# Shaping a minibinder against a Pedobacter winged helix-turn-helix protein

A phenylalanine on a β-strand marks this site on a winged helix-turn-helix domain-containing protein from Pedobacter. A 66-residue minibinder was modelled against it, with all structures and binding effects coming from computation rather than experiment.

Target sequence, possibly a single domain: MKKNTKVPVMPTLPKHFTDSMEKVANQVHGRSISDKFAKEWNISEEQSSALLQYLFDTGAITMKWLPEKGQLCFLKNELPN

Starting binder: PSYFEVRKLVVDVFASIVLASPGPEVAVPLEEILRMIEEFGREEGYSEEVIERAKEMLREMVRALQ

In silico complex, binder last:
Amino acid sequence: MKKNTKVPVMPTLPKHFTDSMEKVANQVHGRSISDKFAKEWNISEEQSSALLQYLFDTGAITMKWLPEKGQLCFLKNELPN
Amino acid sequence: PSYFEVRKLVVDVFASIVLASPGPEVAVPLEEILRMIEEFGREEGYSEEVIERAKEMLREMVRALQ
């Protein structure tokens, strides 16, 4: 059965998206980040996870592989506001 | 196990790395990210199957970046 809940901001980012990122960053303990954003945005955890994935899909955060040390590098390009 | 569970675990780990790090970039050894997936997955109560699928998803992402 198809879920009726959509990530409400996938076509258009929320106006306060970057402010919400800063708020959660001040509370980050390295776990359950999507749950903290779900609380902040008053949405489901699935919707929150989809919004966080959107940062990678749009290139706001990109990844590259650094083979010399076997590292994955995350670049913070331009966060939407 | 659902794809959303697997993706959520990976995305939570990625977000925790990015948000905890100051500056325009952060690099983390792949083995450390794999360990974080195991630790977060177990702490949050994900099944071992979901944890293993999340680790494989990360490895596939790295292969695609090469």

That phenylalanine, target F74, met the binder's first helix, its strand and its second helix. A script chose the substitutions, applying each set to the working design, the best so far.

## E43L

Binder E43, in helix 2, formed a salt bridge with target R31. The candidate scored level with the start and was not kept. Leucine only grazed target H29 and G30, while binder E44 moved against R31, perhaps compensating.

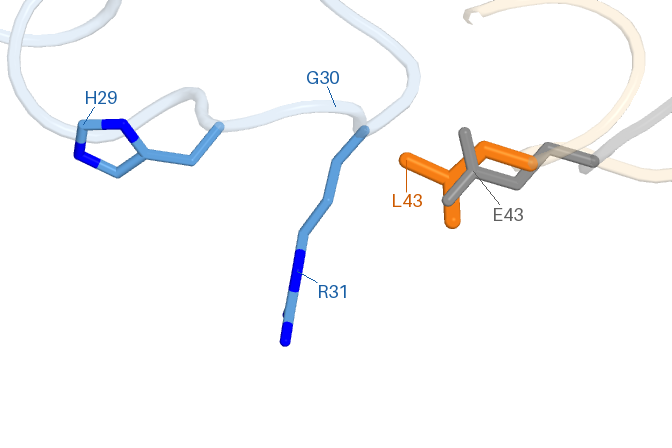
E43L beside target H29, G30 and R31, with the old side chain gray, the new one orange and target residues blue. These views use one predicted model apiece and draw its polar contacts as dashes; the text counts only contacts that most of the models share.

## E44K

Binder E44 lay at the fringe of target R31 and S32. Predicted binding hardly moved, and the start stood. Lysine made salt bridges with target D35 and E45, but binder D12 and A15 each lost a contact, possibly cancelling the gain.

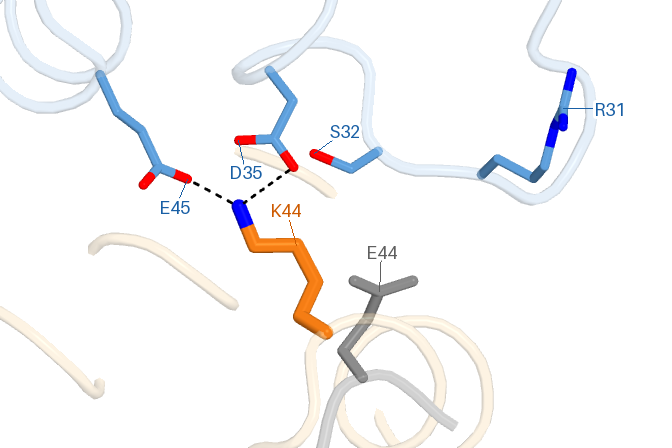
E44K with target R31, S32, D35 and E45.

## E25Q, V26I and E43M

On the binder strand, E25 touched target C73 and L75, and V26 paired with F74; E43 bridged to R31. The calculation showed no preference, so nothing was adopted. The strand contacts survived these conservative changes, and methionine settled against target H29.

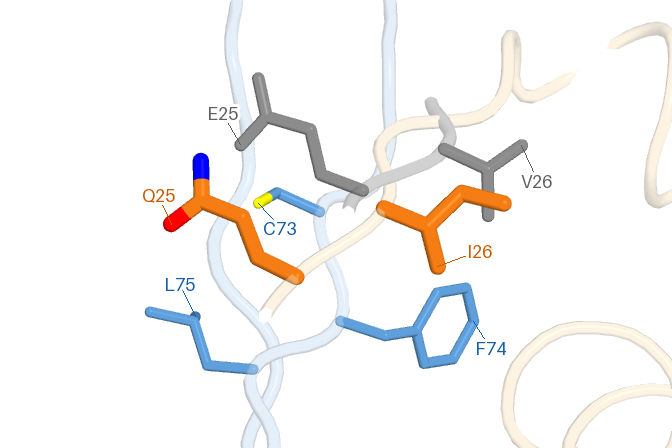
V26I and E25Q with target C73, F74 and L75.

## F14Y and A27Q

Binder F14, in helix 1, nestled among target F56, M63, L72 and F74, while A27 touched Q71 and C73. The pair was predicted to impair binding. Tyrosine lost M63 and L72, and glutamine exchanged Q71 for L66. The added hydroxyl may have suited this greasy patch poorly, though either substitution could be responsible.

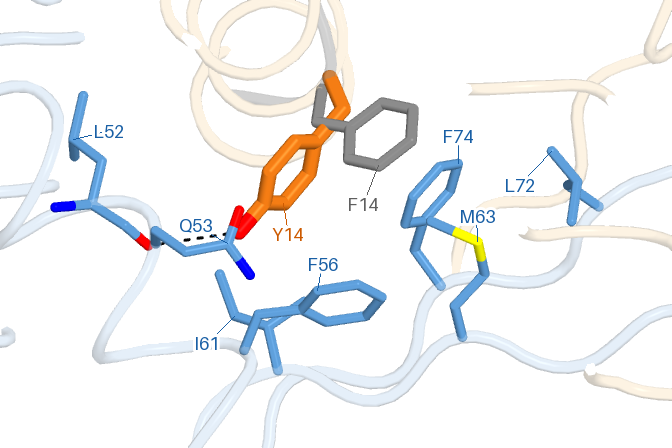
F14Y with target L52, Q53, F56, I61, M63, L72 and F74.

## V11I and P29L

Binder V11 rested on target L52 and Q53, and P29, ending the strand, on Q71. This candidate scored far below the working design. No reliable binding arrangement emerged, leaving no contacts to explain why.

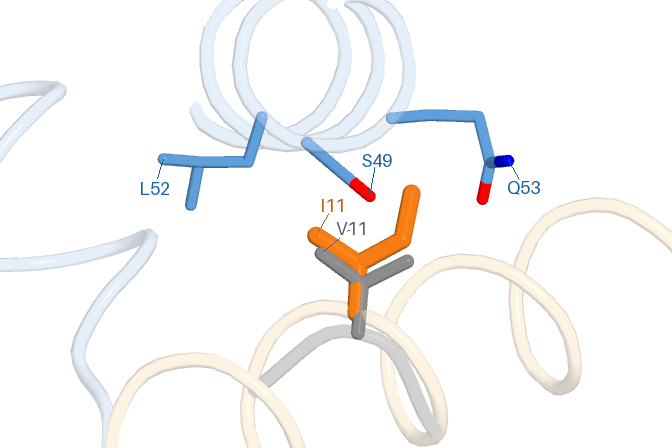
V11I, overlaid on the earlier pose, with target S49, L52 and Q53.

## V18R

Binder V18 touched target I61, F74 and K76, its backbone hydrogen-bonding to K76. Arginine was disfavored by the calculation. It kept those neighbors but brought positive charge close to K76, which lost backbone hydrogen bonds from binder residues 18, 21 and 23. Repulsion probably disturbed this network.

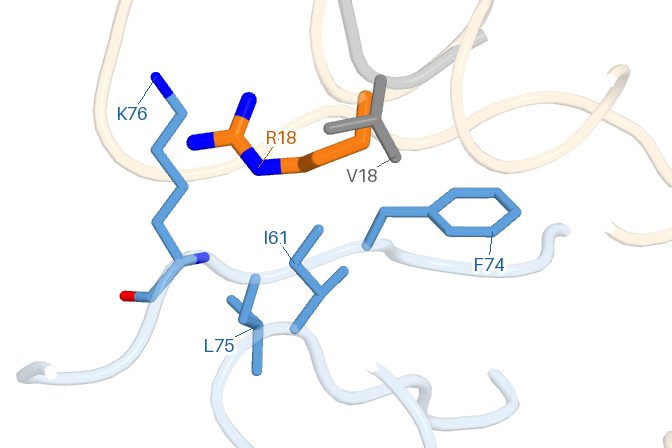
V18R with target I61, F74, L75 and K76.

## L19F

Binder L19, late in helix 1, lay against target M21, I33 and F37. Phenylalanine was predicted to improve binding, and this became the working design. The ring gave up F37 but added target E22, L55, I61 and L79, apparently filling a largely hydrophobic pocket more completely.

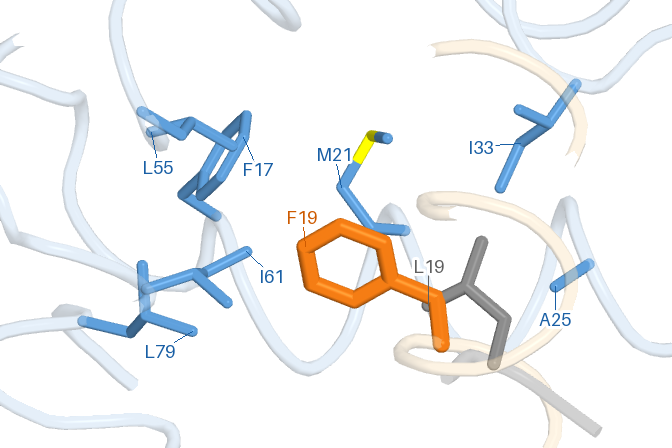
L19F with target F17, M21, A25, I33, L55, I61 and L79.

## V18M, E25R and P29M

Binder V18 sat against target I61, F74 and K76, E25 against C73 and L75, and P29 against Q71. The combination underperformed in silico. M18 reached F56 but stopped packing against K76, R25 lost C73, and M29 barely reached the target. Binder F19 also lost target L55, so the cost may have been shared.

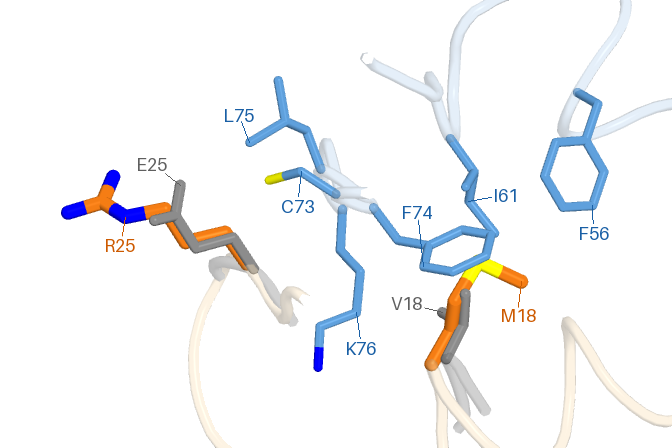
V18M and E25R with target F56, I61, C73, F74, L75 and K76.

## P24Y, V26F and P29M

Binder P24 and V26 made backbone hydrogen bonds with target K76 and F74, and P29 touched Q71. The candidate was predicted to bind worse. Those contacts persisted, and tyrosine added a hydrogen bond to target N77, but binder F19 slipped from E22 and L55. Removing two prolines may also have loosened the strand.

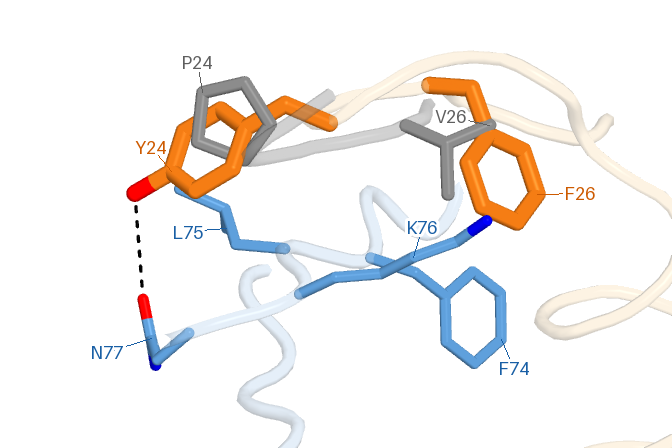
P24Y and V26F with target F74, L75, K76 and N77.

## D12M, P29Q and Q66W

Binder D12 hydrogen-bonded to target S32 and S34, P29 touched Q71, and the terminal Q66 leaned on W65. Together the substitutions scored below the working design. Methionine packed against S34 and L52 without replacing those hydrogen bonds, a plausible cost. Glutamine bonded to the target K69 backbone, and tryptophan found no stable partner.

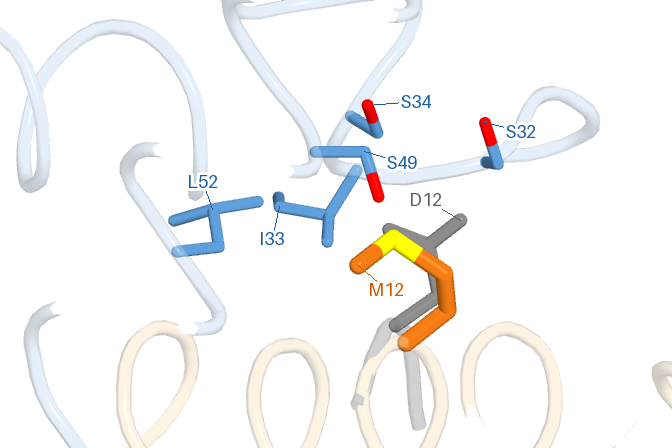
D12M with target S32, I33, S34, S49 and L52.

## K8A and E44K

Binder K8 touched target S49, and E44 now sat near the like-charged D35. The calculation favored this pair, and both were carried forward. Alanine made little contact, while K44 packed against target S32 and formed a salt bridge with E45. Relieving repulsion may have helped, but E44K alone had been neutral earlier, suggesting that K8A or the F19 background mattered too.

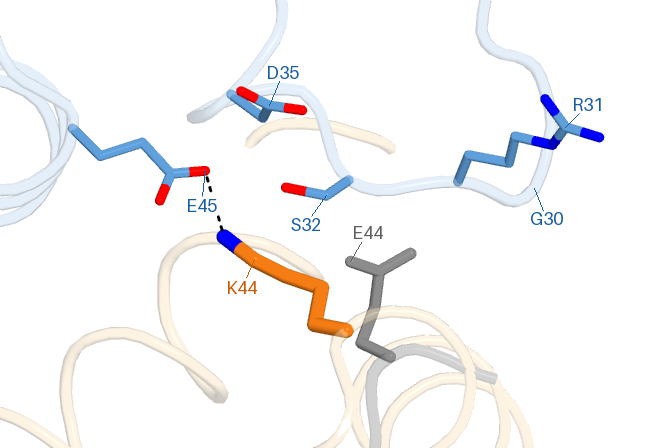
E44K with target G30, R31, S32, D35 and E45.

## R7P, F14T and F19Y

Binder R7 touched target Q53 and bridged to D57, F14 covered the patch around M63, and F19 filled the pocket by M21. Predicted binding was impaired. Proline lost the salt bridge and may have strained helix 1, threonine fell short of target M63 and L72, and tyrosine lost L79. No single cause could be separated.

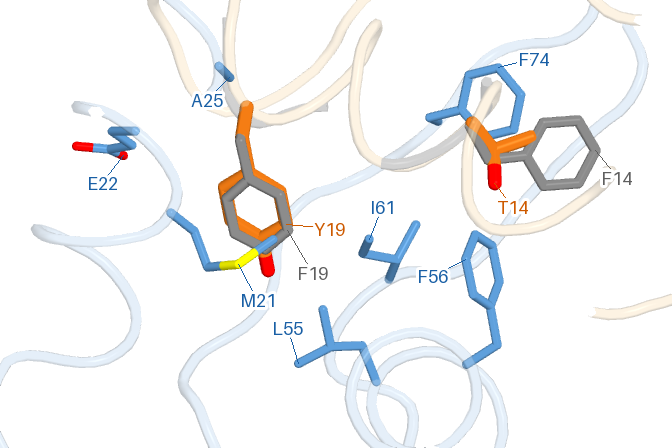
F19Y and F14T with target M21, E22, A25, L55, F56, I61 and F74.

## F14S and F19V

The binder's two rings reached target F56, M63, L72 and F74 from position 14, and M21, E22, L55, I61 and L79 from position 19. The smaller residues were disfavored in the calculation. Serine kept only F56 and F74, and valine retreated to M21, A25, I33 and F37, probably leaving both sites underfilled.

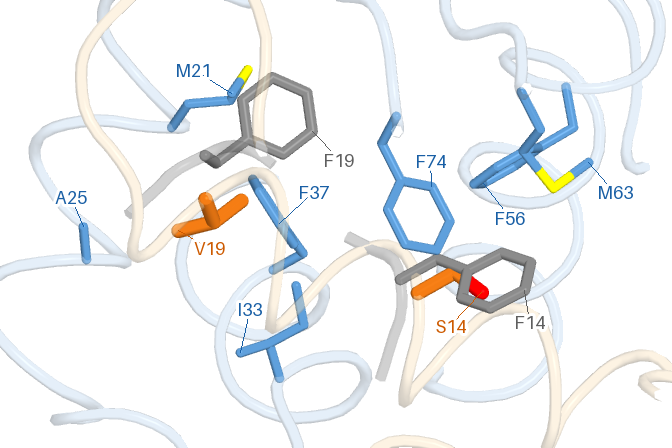
F19V and F14S with target M21, A25, I33, F37, F56, M63 and F74.

## L30I

Binder L30, starting helix 2, lay against target W65 and made a backbone hydrogen bond with G70. Isoleucine scored about the same and was not retained. Both contacts remained, suggesting tolerance for either shape.

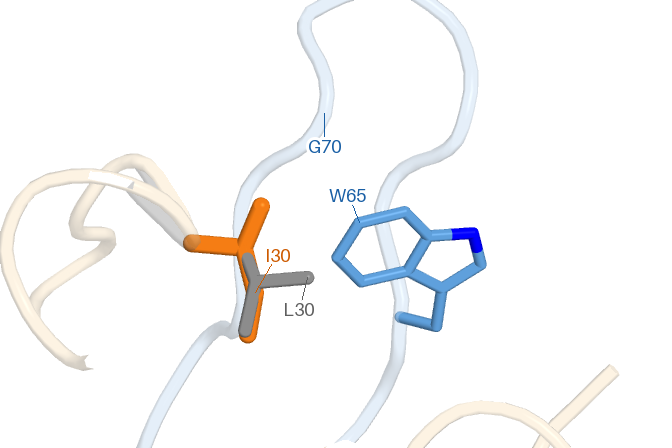
L30I with target W65 and G70.

## V11L, F14K and A20G

Binder V11 touched target L52, Q53 and F56; F14 met F56, M63, L72 and F74; and A20 skimmed A25 and N26. This candidate outperformed the working design in silico and replaced it. Leucine added target S49, and glycine stayed peripheral. Lysine kept F56, M63 and F74, presumably through its long aliphatic stem, whereas tyrosine, threonine and serine had all lost M63. Binder D12 regained a hydrogen bond to S34, although R7 lost its contacts. The gain could not be assigned to one substitution.

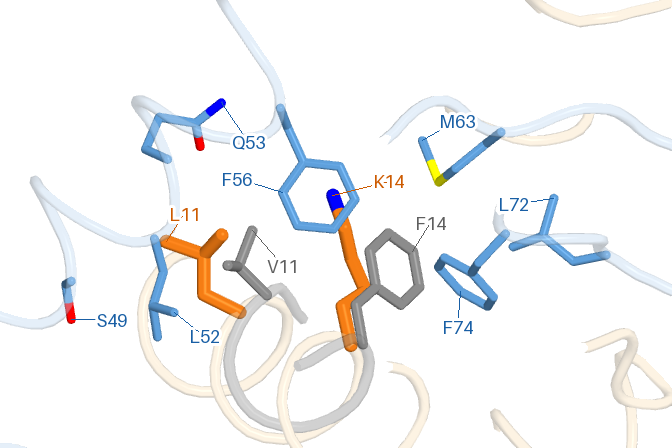
V11L and F14K with target S49, L52, Q53, F56, M63, L72 and F74.

## E25T and V28M

Binder E25 touched target C73 and L75, and V28 paired with L72 through its backbone. The prediction was essentially unchanged, so the working design stayed. Threonine lost C73, but methionine preserved the pairing, consistent with a strand held mainly by its backbone.

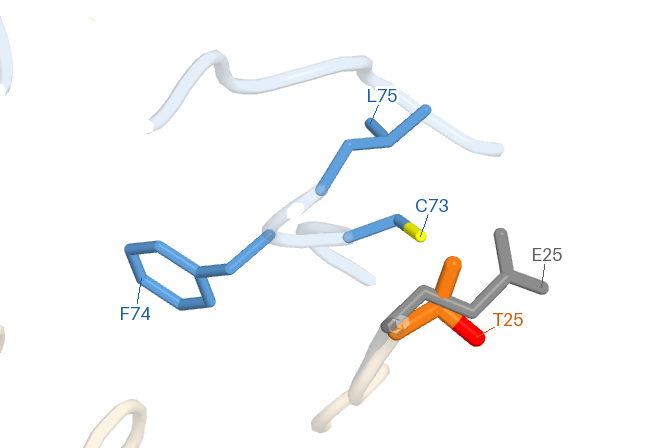
E25T with target C73, F74 and L75.

## L58Y

Binder L58, in helix 3, only brushed target L72. Tyrosine was predicted to bind worse. It packed against L72, but binder K14 lost target M63 and E43 lost S32, suggesting that the extra bulk displaced more useful contacts.

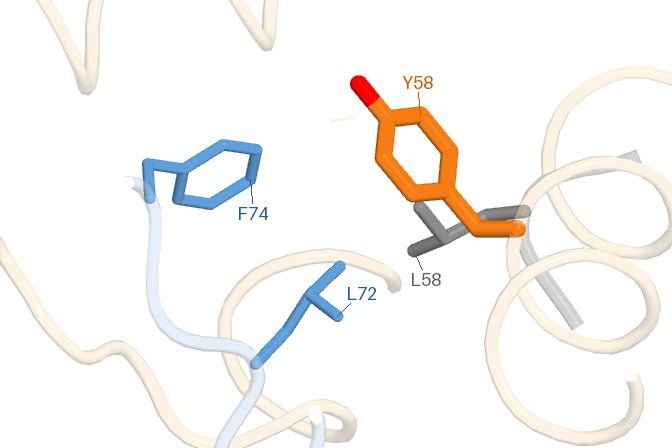
L58Y with target L72 and F74.

## F40W and L58Y

Binder F40 lay along target G30, R31 and S32, and L58 just reached L72. The pair underperformed by a wide margin in silico. Tryptophan hydrogen-bonded to the G30 backbone but left S32, and the losses seen with L58Y recurred. Since L58Y alone cost less, tryptophan probably added to the penalty.

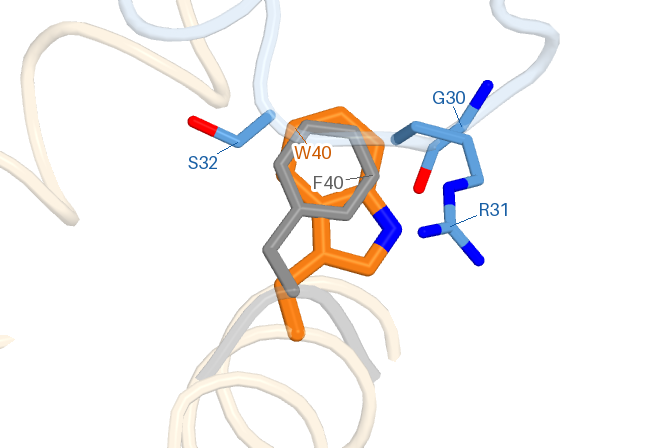
F40W with target G30, R31 and S32.

## L11P and F19I

Binder L11 spanned target S49, L52, Q53 and F56, while F19 touched T18, M21, E22, L55 and L79. The calculation strongly disfavored this candidate. It yielded no dependable pose. Proline could have broken helix 1 and isoleucine underfilled the pocket, but neither explanation was tested alone.

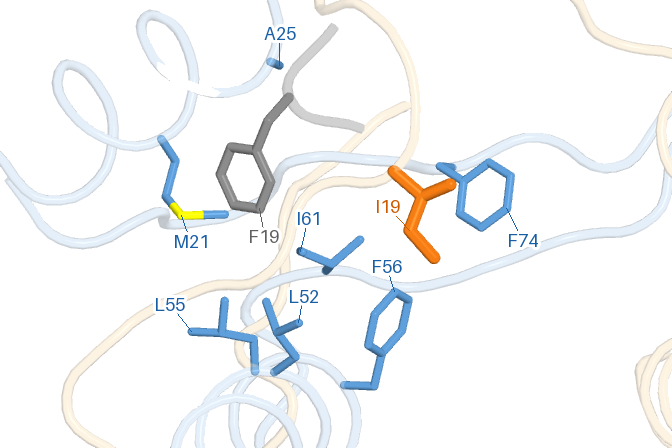
F19I, overlaid on the earlier pose, with target M21, A25, L52, L55, F56, I61 and F74.

## The resulting design

The best design carried K8A, V11L, F14K, L19F, A20G and E44K. It was predicted to bind far better than the start, with a confidently modelled interface.

Final binder: PSYFEVRALVLDVKASIVFGSPGPEVAVPLEEILRMIEEFGREKGYSEEVIERAKEMLREMVRALQ

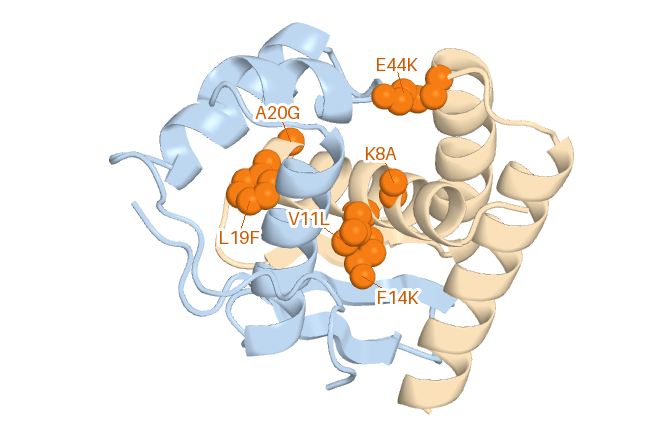
The final complex, with the target pale blue, the binder pale orange and substituted side chains as orange spheres.

## What this target wants

The predictions favored an intact first helix presenting phenylalanine at binder position 19 to the pocket around target M21, L55 and L79, the only gain traced to a single substitution. They also favored valine at 18, beside target K76. Leucine at 11 and a side chain at 14 that reached target M63, whether lysine or phenylalanine, completed this face, though both were tested only in combination.

At the polar edge, the favored arrangement had binder D12 hydrogen-bonding to target S32 and S34, and K44 facing D35 and E45, accompanied by alanine at 8. Binder residues 24, 26, 28 and 30 held the target's strand edge through backbone hydrogen bonds. Modest changes at 25, 26, 28 and 30 were tolerated, as was replacing E43.

The calculations argued against positive charge at 18 and tyrosine at 58, especially with tryptophan at 40. Less directly, they discouraged small residues at 14 and 19, proline within helix 1, and replacing P29, which changed only in candidates predicted to bind worse.